Engineer: The surface this minibinder covers on bacterial ribonuclease H combines aromatic side chains, polar helix residues and lysine-bearing loops.

The target sequence is MIEIYTDGGYCIPKEIGGWAMVVVVDDRVKYTKSDTVKNSTSNRMEMTAFLTALQYTDEPVTIITDSNYVVQGYNNWSHNWKKKNWKKSDGKEILNKDLWEAIDAARRDNVTVRWTKGHSKAGTREARYNELVDSLTRNYI

The 69-residue binder starts as NPERNDLIADAFDRSGEILAAMLKREEGELPPDAHAEFDQDRQEHRLVNGRGEVVLAISLETMVAIVAQ

Predicted complex (target, then binder):
């Protein structure tokens, strides 16, 4: 089982964001990637991490994120947006269309996307890997 | 409901800018490390400082109403 933990964040007054992913196989960190981006948003950082995870491998994966936006968008909202050629009900283009189109192009039937609580104190394996990816994201903000 | 889902998505996308504008109006400036997040348990969009302290919170429903204007 390949698990990929993703995270993104954005410092509003400094106008700098960061994103990261942590690839876990057999309870070991196999790979990490992170970067910083100027003049973006926290959701775009979350989506960039998520897209990078989708593109990491063609193998079955579970992607874990604390972003409600990414989970709801990938599992629910984007299905309707795609049917409507990436337009909202009022006819205007959706926000972040560039990233949603890239995510759709990378979509695979063997990917599961799951939400996890950010900053959890549960002591679980999932909480620890989520804390790790969060720390990588913060290193560049 | 697709119309509501569009508004929820817009609320998520604009929450940081809206919260920042509201706090600047009230306080004059932002904490230097301010970032936006969403609290699933409380259903709130939140502006948080670098110590993890919530400096402003707006419910999802209120943020949806704001972006619907």
């Amino acid at each position: 089982m390949i698990e990929i933990y993703t995270d993104g964040g954005y410092c509003i007054p400094k106008e700098i964001g960061g994103w990261a992913m942590v690839v876990v196989v057999d309870d070991r960190v196999k790979y990490t990637k992170s970067d910083t981006v100027k003049n973006s948003t926290s959701n775009r950082m979350e989506m960039t991490a998520f897209l990078t995870a989708l593109q990491y491998t063609d193998e079955p994966v579970t992607i874990i994120t604390d972003s409600n936006y990414v989970v709801q968008g990938y599992n629910n909202w984007s299905h309707n947006w795609k049917k409507k050629n990436w337009k909202k009900s009022d006819g205007k283009e959706i926000l972040n269309k560039d990233l949603w189109e890239a995510i759709d192009a990378a979509r695979r039937d063997n990917v599961t996307v799951r939400w996890t609580k950010g900053h959890s104190k549960a002591g679980t394996r999932e909480a620890r890997y989520n804390e790790l990816v969060d720390s990588l994201t913060r290193n560049y903000i | 409901n697709p119309e509501r889902n569009d508004l929820i998505a817009d609320a998520f996308d604009r929450s940081g800018e809206i919260l920042a504008a509201m706090l600047k109006r009230e306080e004059g400036e932002l904490p230097p490390d301010a970032h936006a997040e969403f609290d699933q348990d409380r259903q709130e969009h939140r502006l948080v400082n670098g110590r993890g302290e919530v400096v402003l919170a707006i419910s999802l429903e209120t943020m949806v109403a704001i972006v619907a204007q």

How do they meet?

Analyst: All structures and binding outcomes here are computed predictions, not measurements. The binder's first helix lies across target Asn43, Tyr69, Trp77 and Trp81, while its loops and first strand reach target Ile12, Pro13, Asn68, Trp115 and Lys117. Each candidate is compared with the parent sequence, the best design so far, and only improvements carry forward.

Engineer: Binder Leu47, in the second strand, grazes target Ile12. Is the predicted effect of p.Leu47Phe on affinity positive, negative, or null?

Analyst: Strongly negative in the prediction. The ring packs against target Ile12, so the contacts don't explain the loss. Its bulk may fit poorly within the binder.

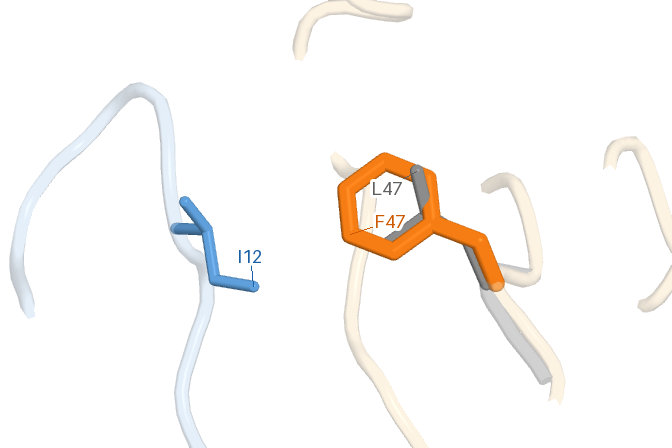
The edit p.Leu47Phe, with the old side chain gray, the new one orange and target Ile12 blue. Each close-up shows one of several predicted models, with close polar atoms joined by dashes; the text counts only contacts that most of the models share.

Engineer: In the binder's loops, Pro32 brushes target Cys11, Pro13 and Lys14, while Gln40 hydrogen-bonds to target Asn68 and rests on Trp115. Could p.Pro32Trp/p.Gln40Ser boost predicted binding?

Analyst: No, binding is expected to stay about level. Tryptophan leans on target Lys14, and serine keeps both of glutamine's partners, which may be why little changes.

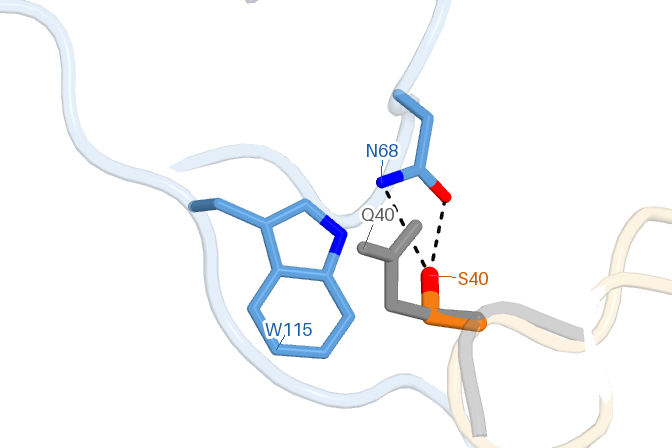
The edit p.Gln40Ser with target Asn68 and Trp115.

Engineer: Binder Gly16, in the first helix, hardly reaches target Ile12. What does p.Gly16Glu do to modelled affinity?

Analyst: It raises predicted affinity, and this candidate becomes the parent sequence. Glutamate packs against target Tyr10, Ile12, Thr41 and Ser42, hydrogen-bonding to both the backbone and side chain of Ser42. Binder Glu37 also gains a hydrogen bond to target His119. The new side chain probably fills space that glycine leaves empty while bringing its carboxylate to suitable donors.

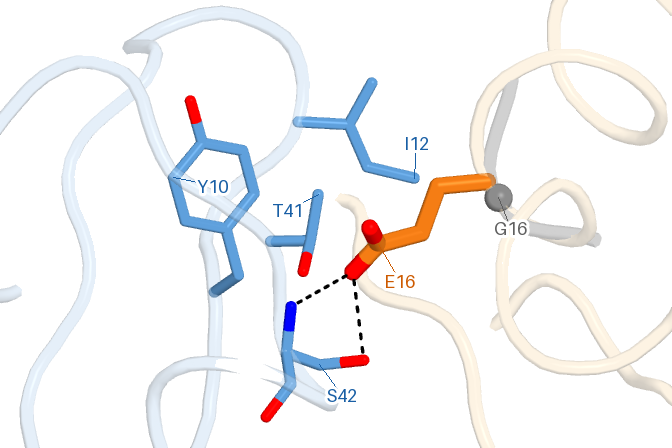
The edit p.Gly16Glu with target Tyr10, Ile12, Thr41 and Ser42.

Engineer: Binder loop residue Pro31 skims target Pro13. Is the computed effect of p.Pro31Ala positive, negative, or null?

Analyst: Negative for predicted binding. Alanine still skims that proline, but binder Leu30 shifts from target Pro13 to Ile12. Binder Glu16 loses target Tyr10, and binder Glu37 loses its bond to target His119. Proline's rigidity may help position the loop.

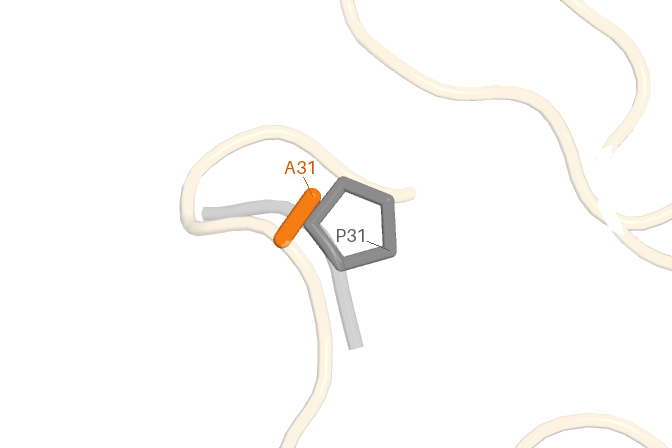
The edit p.Pro31Ala, with no target residue near enough to draw.

Engineer: With Glu16 in place, binder Leu47 still grazes target Ile12. Could p.Leu47Phe boost predicted binding in this parent sequence?

Analyst: No, it is expected to reduce binding sharply again. Phenylalanine meets target Ile12, while the contacts of binder Glu16 with target Tyr10 and binder Glu37 with target His119 disappear. A loss in both backgrounds suggests the ring itself is hard to accommodate.

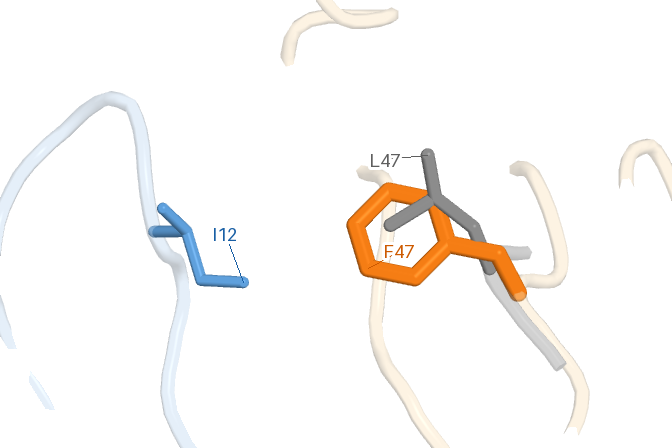
The edit p.Leu47Phe beside target Ile12.

Engineer: Binder Glu16 hydrogen-bonds to target Ser42 and lies against Tyr10, Ile12 and Thr41. What does p.Glu16Leu do to modelled affinity?

Analyst: It greatly reduces predicted affinity. Leucine keeps only target Ile12. Binder Asp13 loses its hydrogen bond to target Asn96, binder Ala34 its backbone bond to target Ile12, and binder Leu30 its packing against target Pro13. A hydrocarbon side chain cannot accept hydrogen bonds, and losing that anchor may loosen the wider interface.

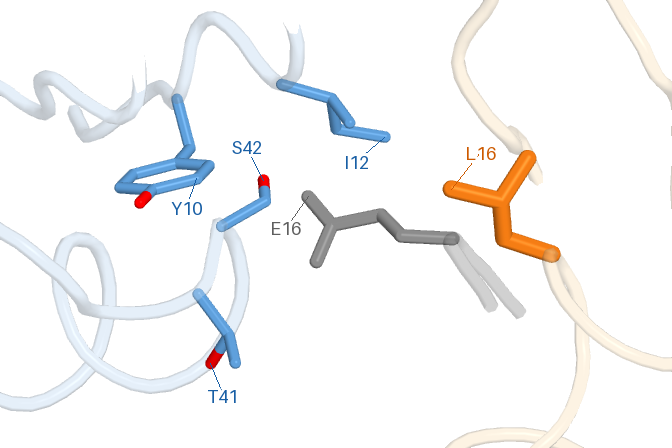
The edit p.Glu16Leu with target Tyr10, Ile12, Thr41 and Ser42.

Engineer: Binder loop residue Ala34 shares a backbone hydrogen bond with target Ile12, and binder Gln40 contacts target Asn68 and Trp115. Is the predicted effect of p.Ala34Leu/p.Gln40His positive, negative, or null?

Analyst: Positive for predicted affinity, so both edits join the parent sequence. Leucine keeps the backbone bond and packs against target Ile12 and Pro13, while histidine preserves glutamine's contacts. Binder Asp33 gains a salt bridge to target Lys14, though packing is lost between binder Glu16 and target Tyr10 and Ser42, and between binder Leu30 and target Pro13. Better cover of the nonpolar patch may help, but neither edit can be credited alone.

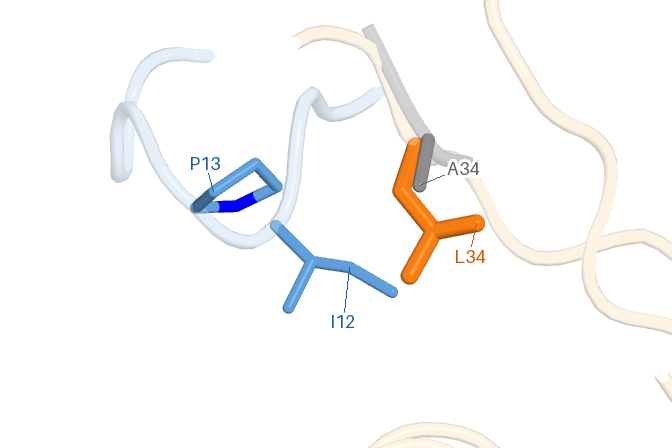
The edit p.Ala34Leu with target Ile12 and Pro13.

Engineer: Binder Glu16 now rests on target Ile12 and Thr41, still bonded to Ser42. Could p.Glu16Pro boost computed binding?

Analyst: No, binding is predicted to fall. Proline only grazes target Ile12 and makes no bonds to Ser42. Lacking a backbone amide hydrogen, it may also strain the helix.

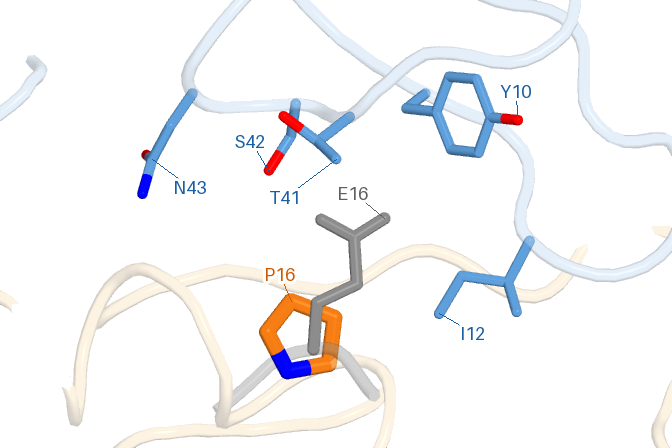
The edit p.Glu16Pro with target Tyr10, Ile12, Thr41, Ser42 and Asn43.

Engineer: Binder Phe12, in the first helix, bonds through its backbone to target Asn43 and lies against Asn68, Tyr69 and Trp77. Binder loop residue Asp41 forms a salt bridge with target Lys117. What does p.Phe12Tyr/p.Asp41Glu do to modelled affinity?

Analyst: It leaves predicted affinity about the same. All those contacts persist, presumably because the aromatic ring and the negative charge are both conserved.

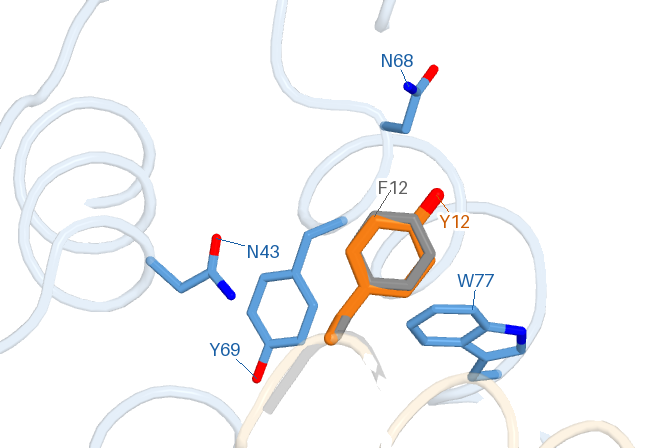
The edit p.Phe12Tyr with target Asn43, Asn68, Tyr69 and Trp77.

Engineer: Binder Glu3, early in the first helix, now only brushes target Ser89. Is the computed effect of p.Glu3Gln positive, negative, or null?

Analyst: Essentially null in the prediction. Glutamine makes the same faint contact, suggesting that the charge contributes little here.

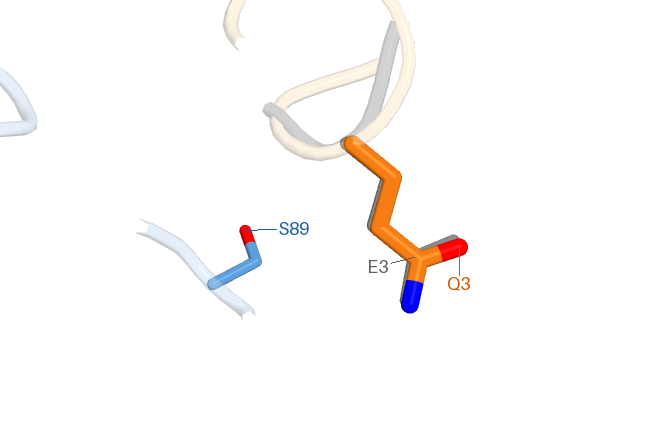
The edit p.Glu3Gln beside target Ser89.

Engineer: Binder Glu16 holds target Ser42, Thr41 and Ile12, and binder Ala20, a helical turn along, also meets that isoleucine. Could p.Glu16Tyr/p.Ala20Gly boost predicted binding?

Analyst: No, a large drop is predicted. Tyrosine keeps only target Ile12, and glycine has no lasting contact. Binder Leu34 loses its backbone bond to target Ile12 and its packing against Pro13. The missing bonds to target Ser42 and a more flexible helix could both contribute.

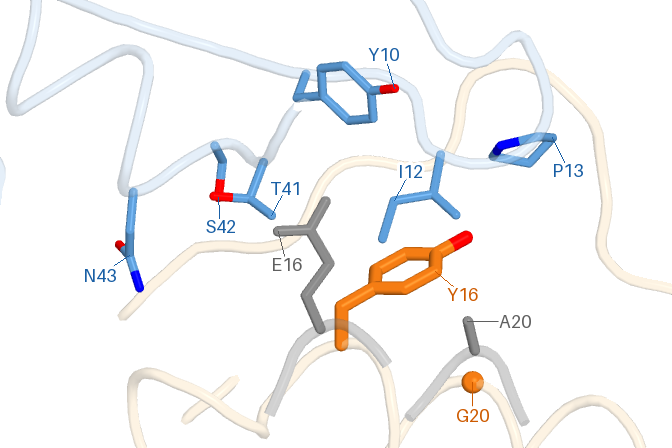
The edits p.Glu16Tyr/p.Ala20Gly with target Tyr10, Ile12, Pro13, Thr41, Ser42 and Asn43.

Engineer: Back at binder Glu3, with its slight touch on target Ser89, what does p.Glu3Ala do to modelled affinity?

Analyst: It leaves computed affinity roughly unchanged. Alanine also brushes that serine, so side-chain length seems to matter as little as charge.

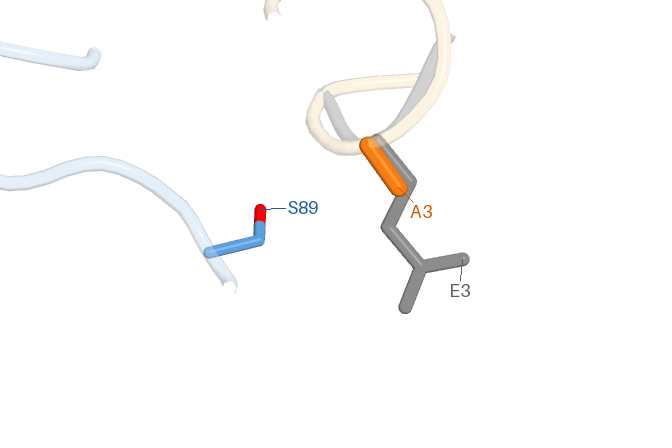
The edit p.Glu3Ala beside target Ser89.

Engineer: Binder loop residue Leu30 lightly touches target Ile12 and Pro13. Is the predicted effect of p.Leu30Lys positive, negative, or null?

Analyst: Strongly negative for predicted binding. Lysine finds no stable partner on the target. Such faint contacts hardly explain so large a loss; perhaps leucine supports the loop through nonpolar packing that a charged residue cannot supply.

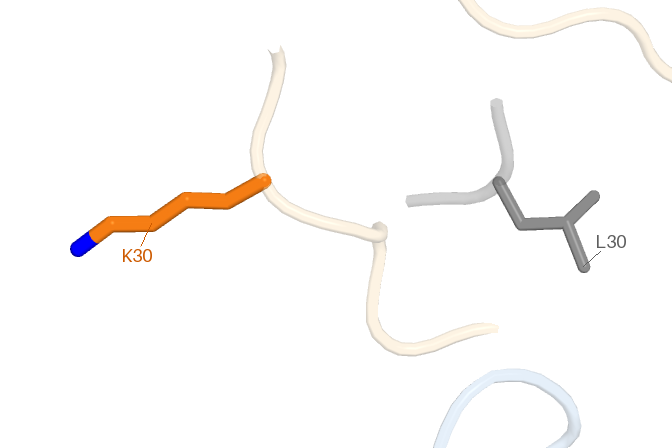
The edit p.Leu30Lys, with the old binder overlaid on the new pose and no target residue near enough to draw.

Engineer: Binder Phe38, in the first strand, lies against target Asn68. Could p.Phe38Leu boost computed binding?

Analyst: No, binding is expected to weaken. Leucine still meets target Asn68, but binder His40 loses its hydrogen bond to that residue. The broad, flat ring may help keep those partners aligned.

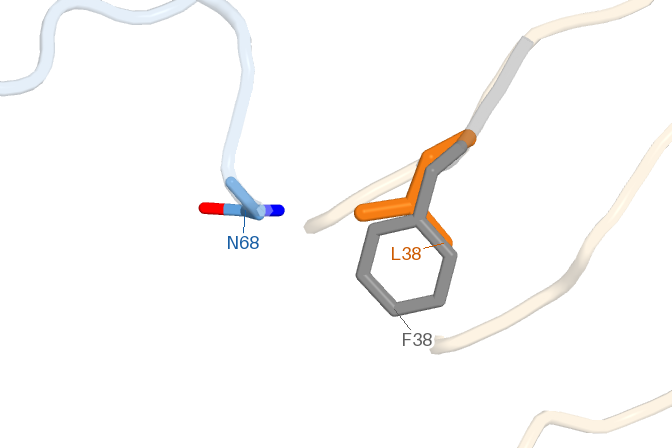
The edit p.Phe38Leu beside target Asn68.

Engineer: Binder Asp6, in the first helix, hydrogen-bonds to target Trp81 and to the side chain and backbone of Ser89, and rests on Lys88. Binder Leu30 skims target Ile12 and Pro13. What does p.Asp6Ser/p.Leu30Gln do to modelled affinity?

Analyst: It reduces predicted affinity steeply. Serine holds no consistent contact, and glutamine just grazes target Pro13. The cause could be the lost hydrogen bonds, another polar replacement for leucine, or both.

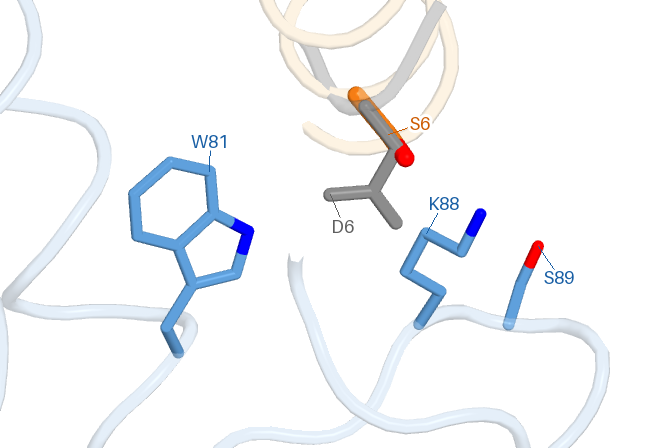
The edit p.Asp6Ser with target Trp81, Lys88 and Ser89.

Engineer: The parent sequence retains Asp6 against target Trp81, Lys88 and Ser89, and its loop residue Asp33 pairs with target Lys14. Is the computed effect of p.Asp6Gln/p.Asp33Val positive, negative, or null?

Analyst: About null in the prediction. Glutamine keeps the bond to target Trp81 and the packing against Lys88, but loses Ser89. Valine gives up the salt bridge and merely brushes target Cys11, Pro13 and Lys14. Those lost interactions appear dispensable, at least in this combination.

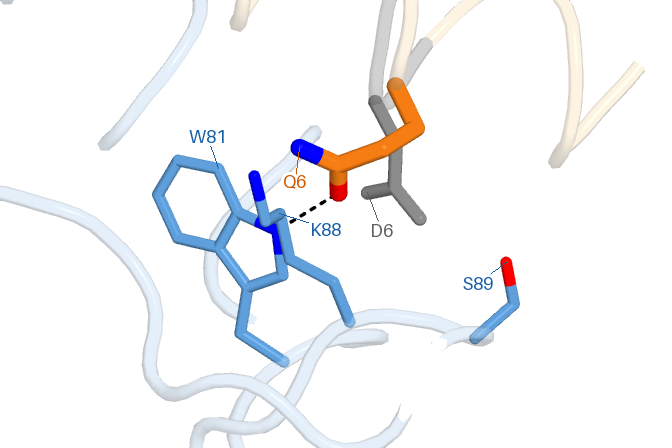
The edit p.Asp6Gln with target Trp81, Lys88 and Ser89.

Engineer: Binder Phe38 packs against target Asn68, while binder His40 hydrogen-bonds to it and rests on target Trp115. Could p.Phe38Asn/p.His40Ile boost predicted binding?

Analyst: No, binding is predicted to decline. The new asparagine scarcely reaches target Asn68; isoleucine packs there without a hydrogen bond and leaves Trp115. Binder Arg14 gains contact with target Leu95, apparently too little to compensate. Both candidates that replace binder Phe38 lose the same hydrogen bond, suggesting it matters.

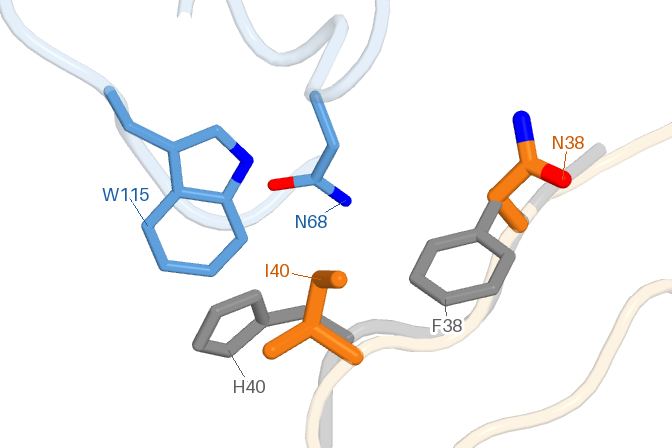
The edits p.Phe38Asn/p.His40Ile with target Asn68 and Trp115.

Engineer: Binder Ala9, in the first helix, sits against target Trp77 and Trp81. What does p.Ala9Leu do to modelled affinity?

Analyst: It greatly reduces predicted affinity, although leucine keeps both tryptophans and adds target Tyr69 and Ile94. Alanine's methyl probably fits snugly already, so the extra contacts may reflect crowding.

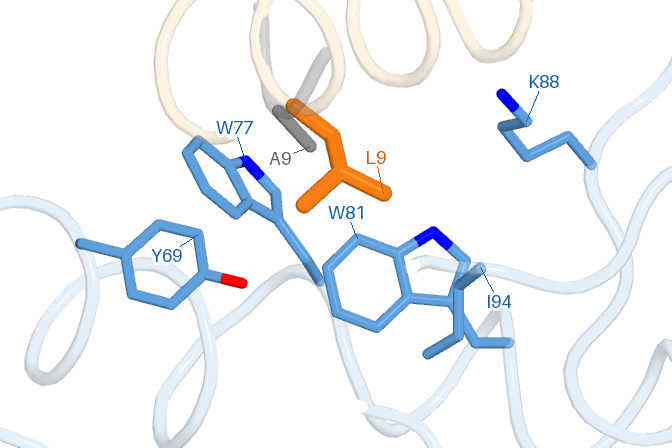
The edit p.Ala9Leu with target Tyr69, Trp77, Trp81, Lys88 and Ile94.

Engineer: The neighboring binder residue, Ile8, also lies against target Trp77. Is the computed effect of p.Ile8Val positive, negative, or null?

Analyst: Close to null for predicted affinity. Valine keeps that contact, so the smaller branched side chain seems sufficient.

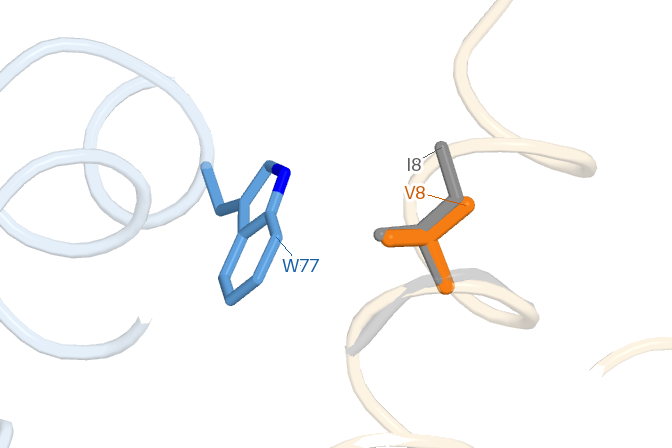
The edit p.Ile8Val beside target Trp77.

Engineer: Which design comes out best overall?

Analyst: The one carrying p.Gly16Glu/p.Ala34Leu/p.Gln40His. It is predicted to bind far better than the start, with a confidently modelled interface.

Its sequence is NPERNDLIADAFDRSEEILAAMLKREEGELPPDLHAEFDHDRQEHRLVNGRGEVVLAISLETMVAIVAQ

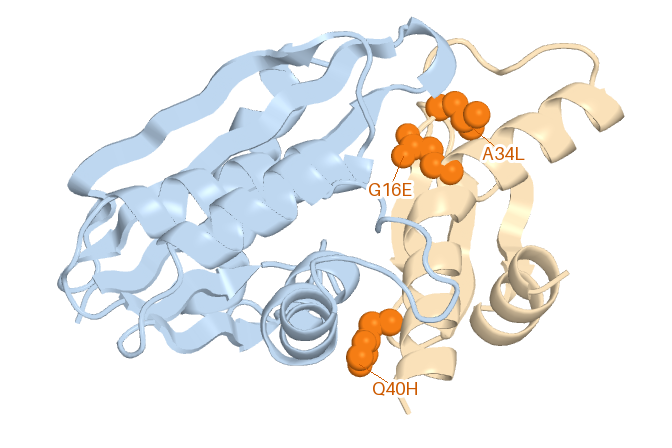
The whole final complex, with the target pale blue, the binder pale orange and side chains that differ from the start as orange spheres.

Engineer: What does this target want from a binder?

Analyst: Along the binder's first helix, the predictions favor glutamate at position 16, bonded to target Ser42, and small Ala9 against target Trp77 and Trp81. They are consistent with an aromatic ring at binder position 12 and a side chain at position 6 that can hydrogen-bond to target Trp81. Binder Asp10 and Asp13 engage target Lys88 and Tyr69 respectively, though no candidate alters them.

Beyond that helix, they favor binder Leu34 over target Ile12 and Pro13, together with binder His40 bonded to target Asn68 and binder Phe38 alongside. Either acidic residue at binder position 41 can pair with target Lys117.

Binder positions 3 and 8 tolerate the replacements tried. The predictions argue against leucine at binder position 9, phenylalanine at 47, polar residues at 30, and giving up Glu16, Pro31 or Phe38, even when the replacement touches more of the target.